The target is a glutaredoxin family protein from Treponema putidum.

Target sequence: MKFDMDKIRIEVYTMTTCPHCPPVKAYCEDLPCSKVFFDETDPQFEERAKKLGVEWVPVVFVFSDKGERLGKYSSVEELKEAGF

Starting minibinder: SEEREELEKFVKEIADLIREFAKKYPPEALKSPEVIREGVEGMKEIVRKYPEIDPHRAAPVIWINLGPEEKEFFKRVLQKYQEEMG

All structures and binding outcomes here are computer predictions, not measurements.

The first round pairs L7I with R57M, and predicted affinity decreases. In the starting binder, Leu7 rests against target Glu55, while Arg57 lies along target His20, hydrogen-bonds to it and pairs its backbone with that of target Val57. The mutant cannot be placed reliably on the target. Methionine lacks arginine's polar tip, which may matter, but the two mutations cannot be judged separately. The starting design remains the current lead.

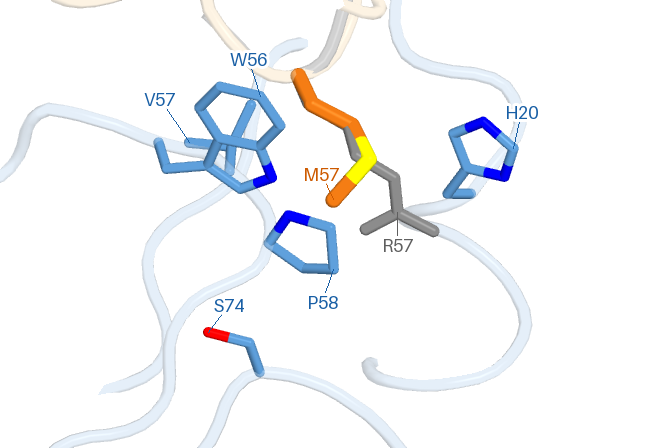
R57M near target His20, Trp56 and Val57, with the old side chain in gray, the new one in orange and target residues in blue. Only one of the repeated predictions is pictured each time, with dashes for its possible hydrogen bonds; the discussion ignores those that don't recur across predictions.

R57Y with A58M leaves predicted affinity essentially unchanged. The binder's Tyr57 preserves both the hydrogen bond to target His20 and the backbone pairing, and also touches target Trp56. Met58 settles against the same tryptophan, which Ala58 only grazes. Tyrosine thus appears able to stand in for arginine, at least in this pair, but neither mutation is kept.

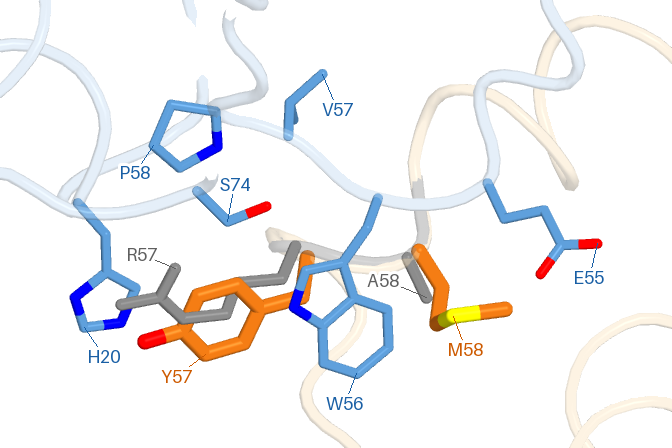
R57Y and A58M with target His20, Glu55, Trp56 and Val57.

The mutation I64F is expected to enhance affinity. The binder's Ile64 lies against Glu46 and Lys50 on a target helix, and phenylalanine retains both while reaching Ala49 between them. The broad ring probably covers more of the nonpolar surface formed by the alanine and the carbon stems of its charged neighbors. This design becomes the current lead.

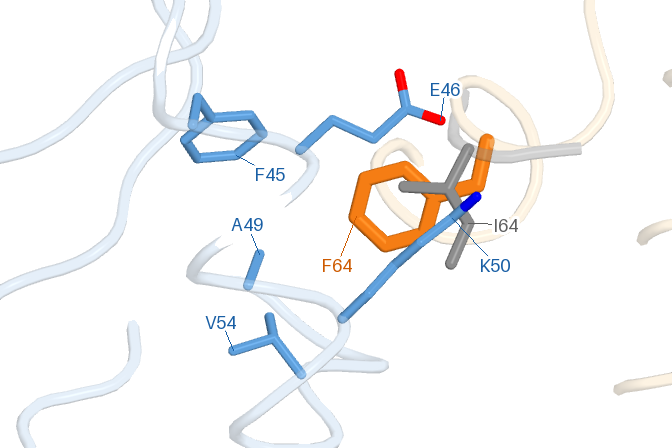
I64F beside target Glu46, Ala49 and Lys50.

For P60E together with F64I, the predicted effect is strongly negative. In the current lead, Pro60 nestles among target Met15, Val54, Trp56 and Val57, whereas the mutant yields no trustworthy model of the complex. Burying a carboxylate among these nonpolar residues would likely be costly, although the round also gives up the favorable ring at binder position 64. Both mutations are discarded.

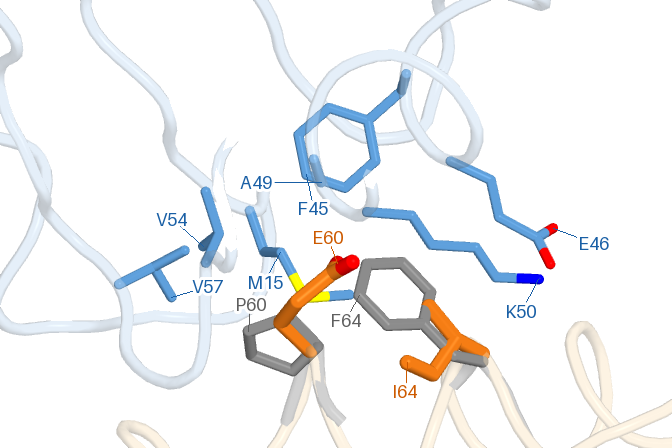
P60E and F64I with target Met15, Val54, Val57, Glu46, Ala49 and Lys50.

With R57N, predicted affinity decreases. Asparagine maintains the backbone pairing, hydrogen-bonds to the backbone of target Val57 and touches target Trp56, but it loses hold of His20. The binder's His56 also gives up its hydrogen bond to the backbone of target Thr17. Polarity alone seems insufficient at position 57, perhaps because the side chain also needs reach. Arginine stays.

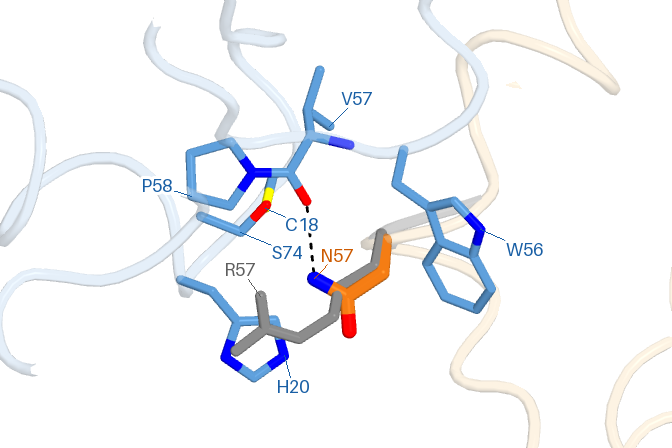
R57N near target His20, Trp56 and Val57.

R57I is expected to reduce affinity sharply. Isoleucine touches target His20 and Trp56 and retains the backbone pairing, but its side chain cannot hydrogen-bond. Next door, binder His56 loses its contacts with target Thr17 and Cys18. Taken together, the variants at position 57 suggest a preference for a long side chain with a polar end, which arginine and tyrosine share. The mutation is dropped.

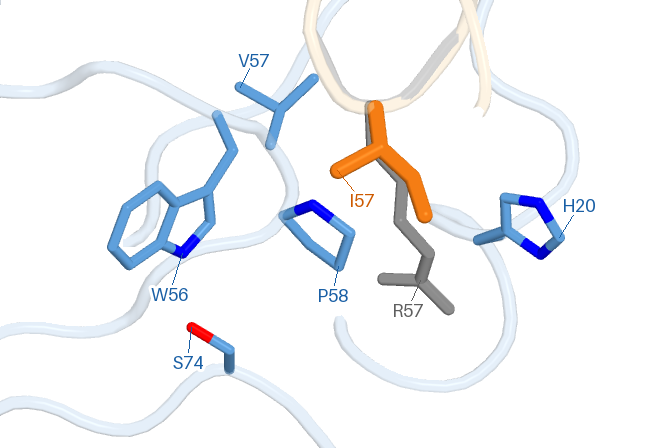
R57I with target His20, Trp56 and Val57.

The predicted effect of K71Y is also strongly negative. The binder's Lys71 forms a salt bridge with target Glu46, whereas tyrosine merely brushes target Met15 and Glu40. Binder Lys75 and His56 also lose contacts around target Thr17, and new ones appear near target Glu55 and Trp56. The lost charge pair may let the binder shift, with the gains failing to compensate. Lysine is retained.

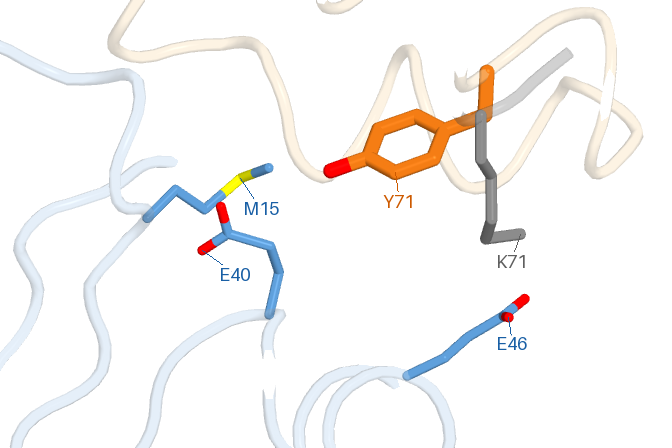
K71Y with target Met15, Glu40 and Glu46.

Combining V61L and Q79L increases predicted affinity. Both leucines keep their predecessors' partners, target Glu55 for position 61 and target Thr17 for position 79, and binder Pro60 now touches Glu55 as well. Leucine could fit better against the glutamate's carbon stem or the threonine's methyl group, and it suits a helix better than valine does. Neither mutation can be credited alone, and both enter the current lead.

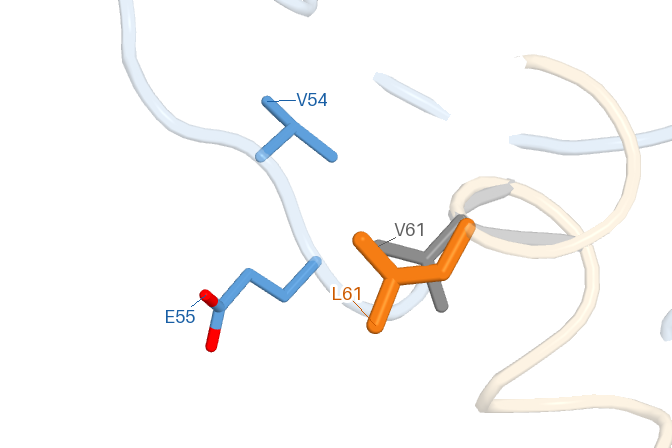
V61L beside target Val54 and Glu55.

K75N with L78I is expected to reduce affinity. The binder's Lys75 lies across target Thr17 and Glu40 and forms a salt bridge with the latter, while the shorter, neutral asparagine reaches only Thr17. Ile78 touches Thr17 just as Leu78 does, and binder His56 loses its hydrogen bond to that residue's backbone. The missing salt bridge is a plausible cause, though isoleucine may contribute. The pair is set aside.

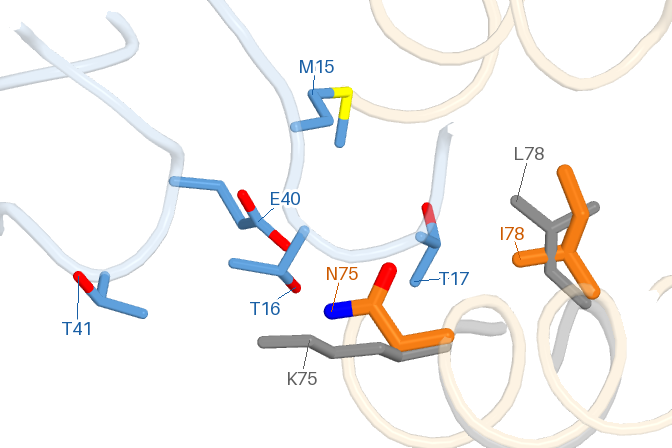
K75N and L78I near target Thr17 and Glu40.

K71Y returns, now on the lead carrying Leu61 and Leu79, and predicted affinity decreases steeply. This time no dependable bound arrangement emerges. The same result in two backgrounds supports the inference that the salt bridge from binder Lys71 to target Glu46 matters, and the lysine stays.

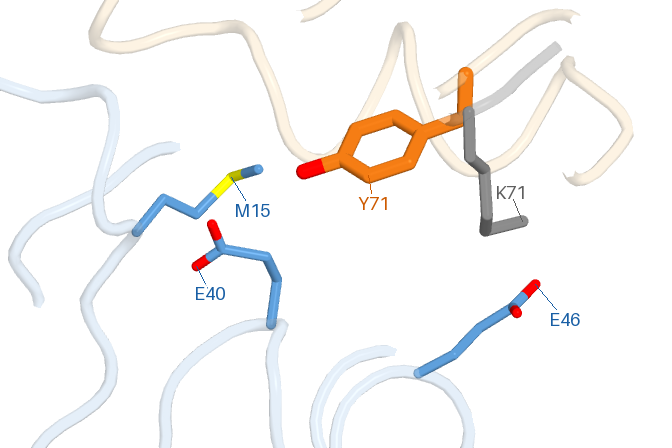
K71Y with target Met15, Glu40 and Glu46.

F64L has a large negative predicted effect. Like the original isoleucine, leucine touches target Glu46 and Lys50 but misses Ala49. Both aliphatic residues fare worse than phenylalanine, so the ring's shape and reach seem to count for more than hydrophobicity alone. The binder keeps Phe64.

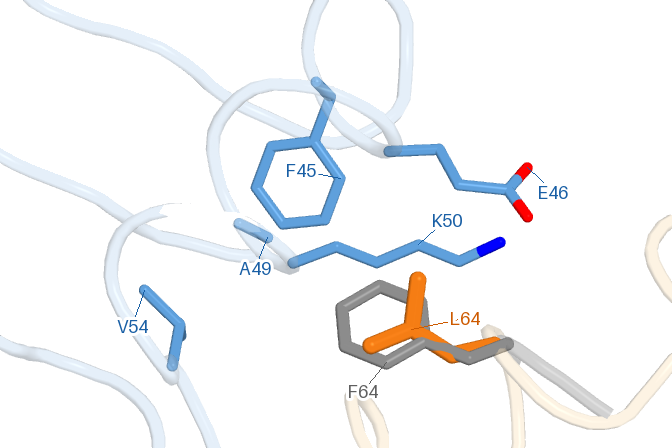
F64L beside target Glu46, Ala49 and Lys50.

Introducing R4N and P60W is expected to reduce affinity greatly. In the current lead, Arg4 forms a salt bridge with target Glu55, and Pro60 fits against target Met15 and the stretch from Val54 to Val57. The model cannot settle on a placement for the mutant. Asparagine removes the charge, and tryptophan may be too bulky for the proline's niche, so either could be responsible. Neither is carried forward.

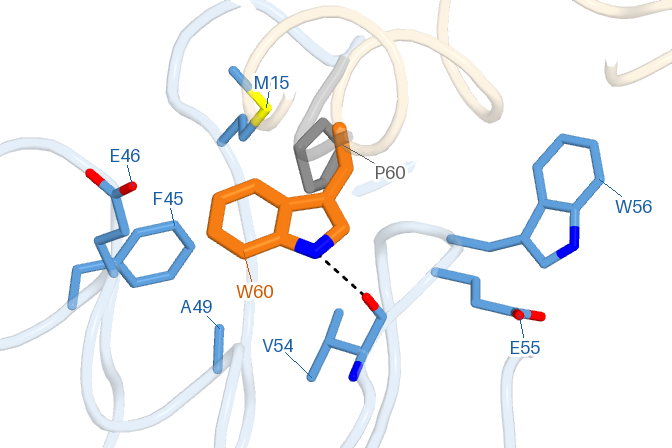
P60W among target Met15, Val54, Glu55 and Trp56.

With H56F, the predicted effect is positive. The binder's histidine touches target Pro19 and hydrogen-bonds to the backbone of Thr17. Phenylalanine gives up that bond and lies against both Cys18 and Pro19, a nonpolar surface that probably suits it better. The result also suggests that losing this hydrogen bond is not in itself what hurts the earlier variants. Phe56 joins the current lead.

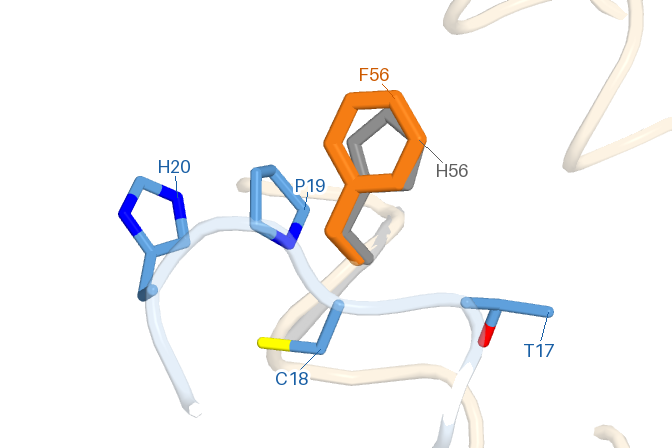
H56F with target Thr17, Cys18 and Pro19.

Predicted affinity decreases sharply when A59L is paired with L79G. Ala59 touches only target Met15, while leucine extends to Thr17 and Cys18. However, binder Phe56 loses Cys18, binder Lys75 loses its salt bridge to target Glu40, and Gly79 has no lasting contact where leucine meets Thr17. Leu59 may crowd its neighbors, and glycine may loosen its helix, but their shares are unknown. The current lead stands.

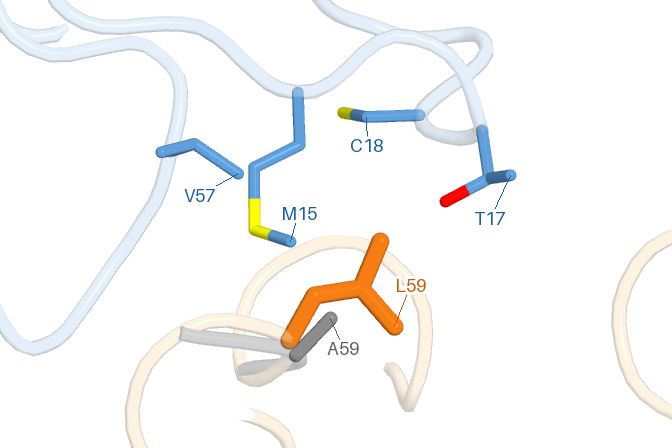
A59L near target Met15, Thr17 and Cys18.

The pair A29K and A58V is expected to enhance affinity. Binder position 29 stays clear of the target with either residue. Val58 only skims target Glu55 and Trp56, whereas Ala58 rests on Trp56, and binder Pro60 loses touch with Glu55. The contacts do not explain the gain. Both mutations pass into the current lead.

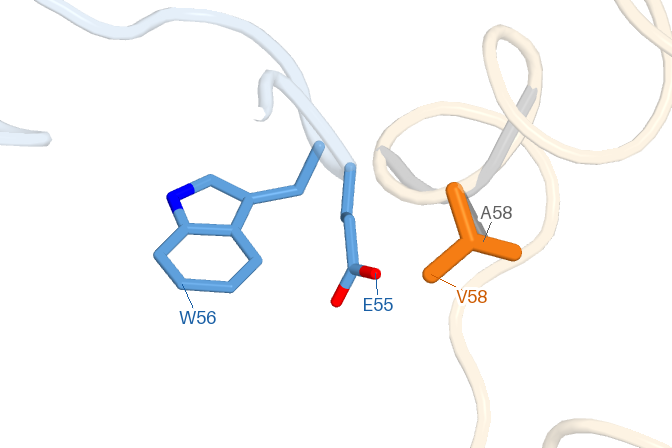
A58V beside target Glu55 and Trp56.

K44R makes no appreciable difference to predicted affinity. Neither residue at this binder position engages the target consistently, and the positive charge is conserved. The mutation is not adopted.

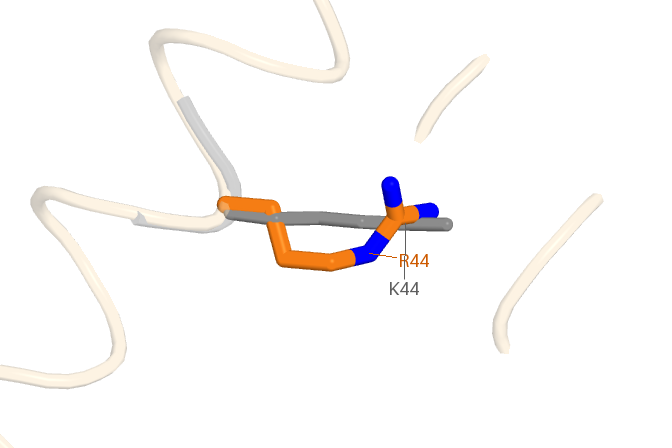
K44R, with no target residue close enough to be drawn.

For N65E with K80Q, the predicted effect is neutral. The pair makes the binder more negative, but neither position holds a persistent contact with the target before or after. The current lead is unchanged.

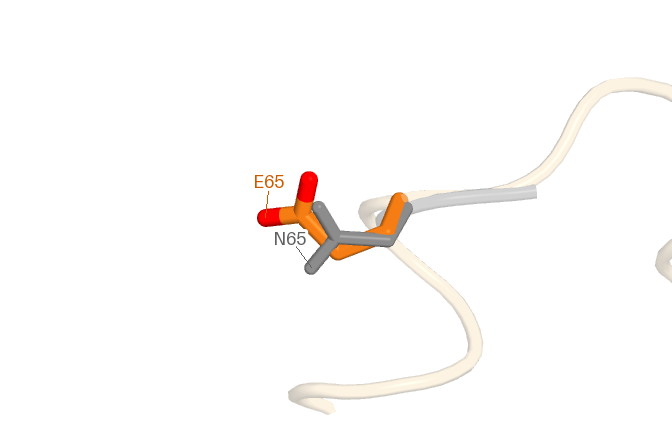
N65E, with no target residue near enough to show.

Predicted affinity holds level with R19K. Binder position 19 lies away from the interface, although the hydrogen bond from binder Arg57 to target His20 disappears in this model. That bond alone may therefore not account for the preferences at position 57. The mutation is not kept.

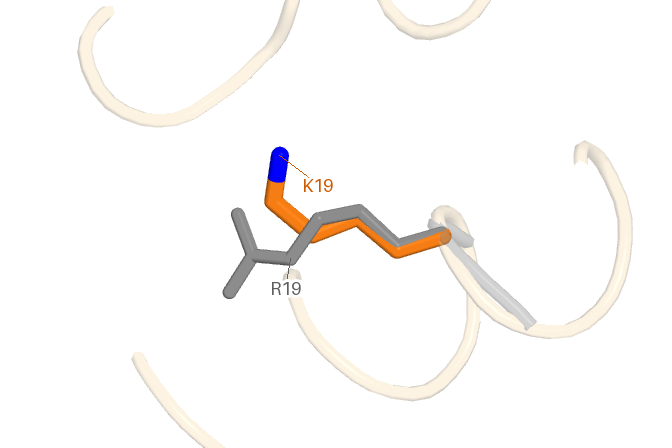
R19K, with no target residue within drawing range.

The best design carries A29K, H56F, A58V, V61L, I64F and Q79L. Its predicted affinity is far higher than that of the starting binder, and its interface is modelled with confidence.

Final sequence: SEEREELEKFVKEIADLIREFAKKYPPEKLKSPEVIREGVEGMKEIVRKYPEIDPFRVAPLIWFNLGPEEKEFFKRVLLKYQEEMG

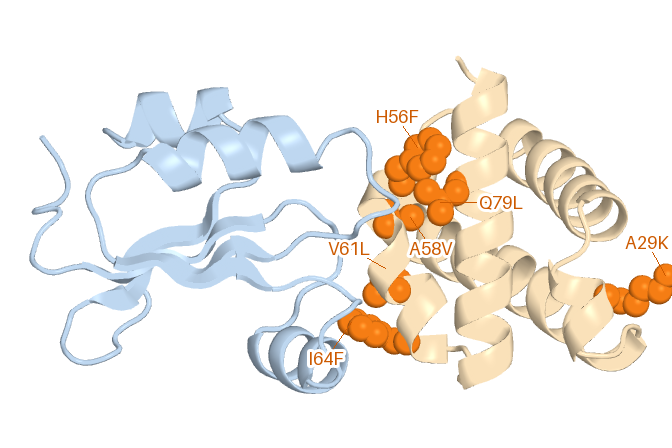
The whole final complex, with the target in pale blue, the binder in pale orange and the side chains that differ from the start as orange spheres.

Against this target, the predictions favor a largely nonpolar binding helix supported by charge pairs. The clearest gains come from aromatic rings at binder position 56, against target Cys18 and Pro19, and at position 64, across target Glu46, Ala49 and Lys50. Between them, the compact Ala59 and Pro60 sit against target Met15, with the proline also meeting Trp56 and Val57. Position 57 pairs its backbone with target Val57 and appears to need a long, polar-tipped side chain beside target His20. Leucines at 61 and 79, against target Glu55 and Thr17, are favored as a pair, as are Lys29 and Val58 for reasons that remain unclear. Binder Asp54, Trp63 and Gln82 also make contact but are untested.

Around this core, the predictions favor positive residues facing the target's glutamates: above all Lys71 with Glu46 and, on evidence from paired mutations only, Lys75 with Glu40 and Arg4 with Glu55. They argue against asparagine or isoleucine at binder position 57, aliphatic residues in place of Phe64, and tyrosine in place of Lys71. More tentatively, they disfavor charge or bulk at 60, a larger residue at 59 and glycine at 79.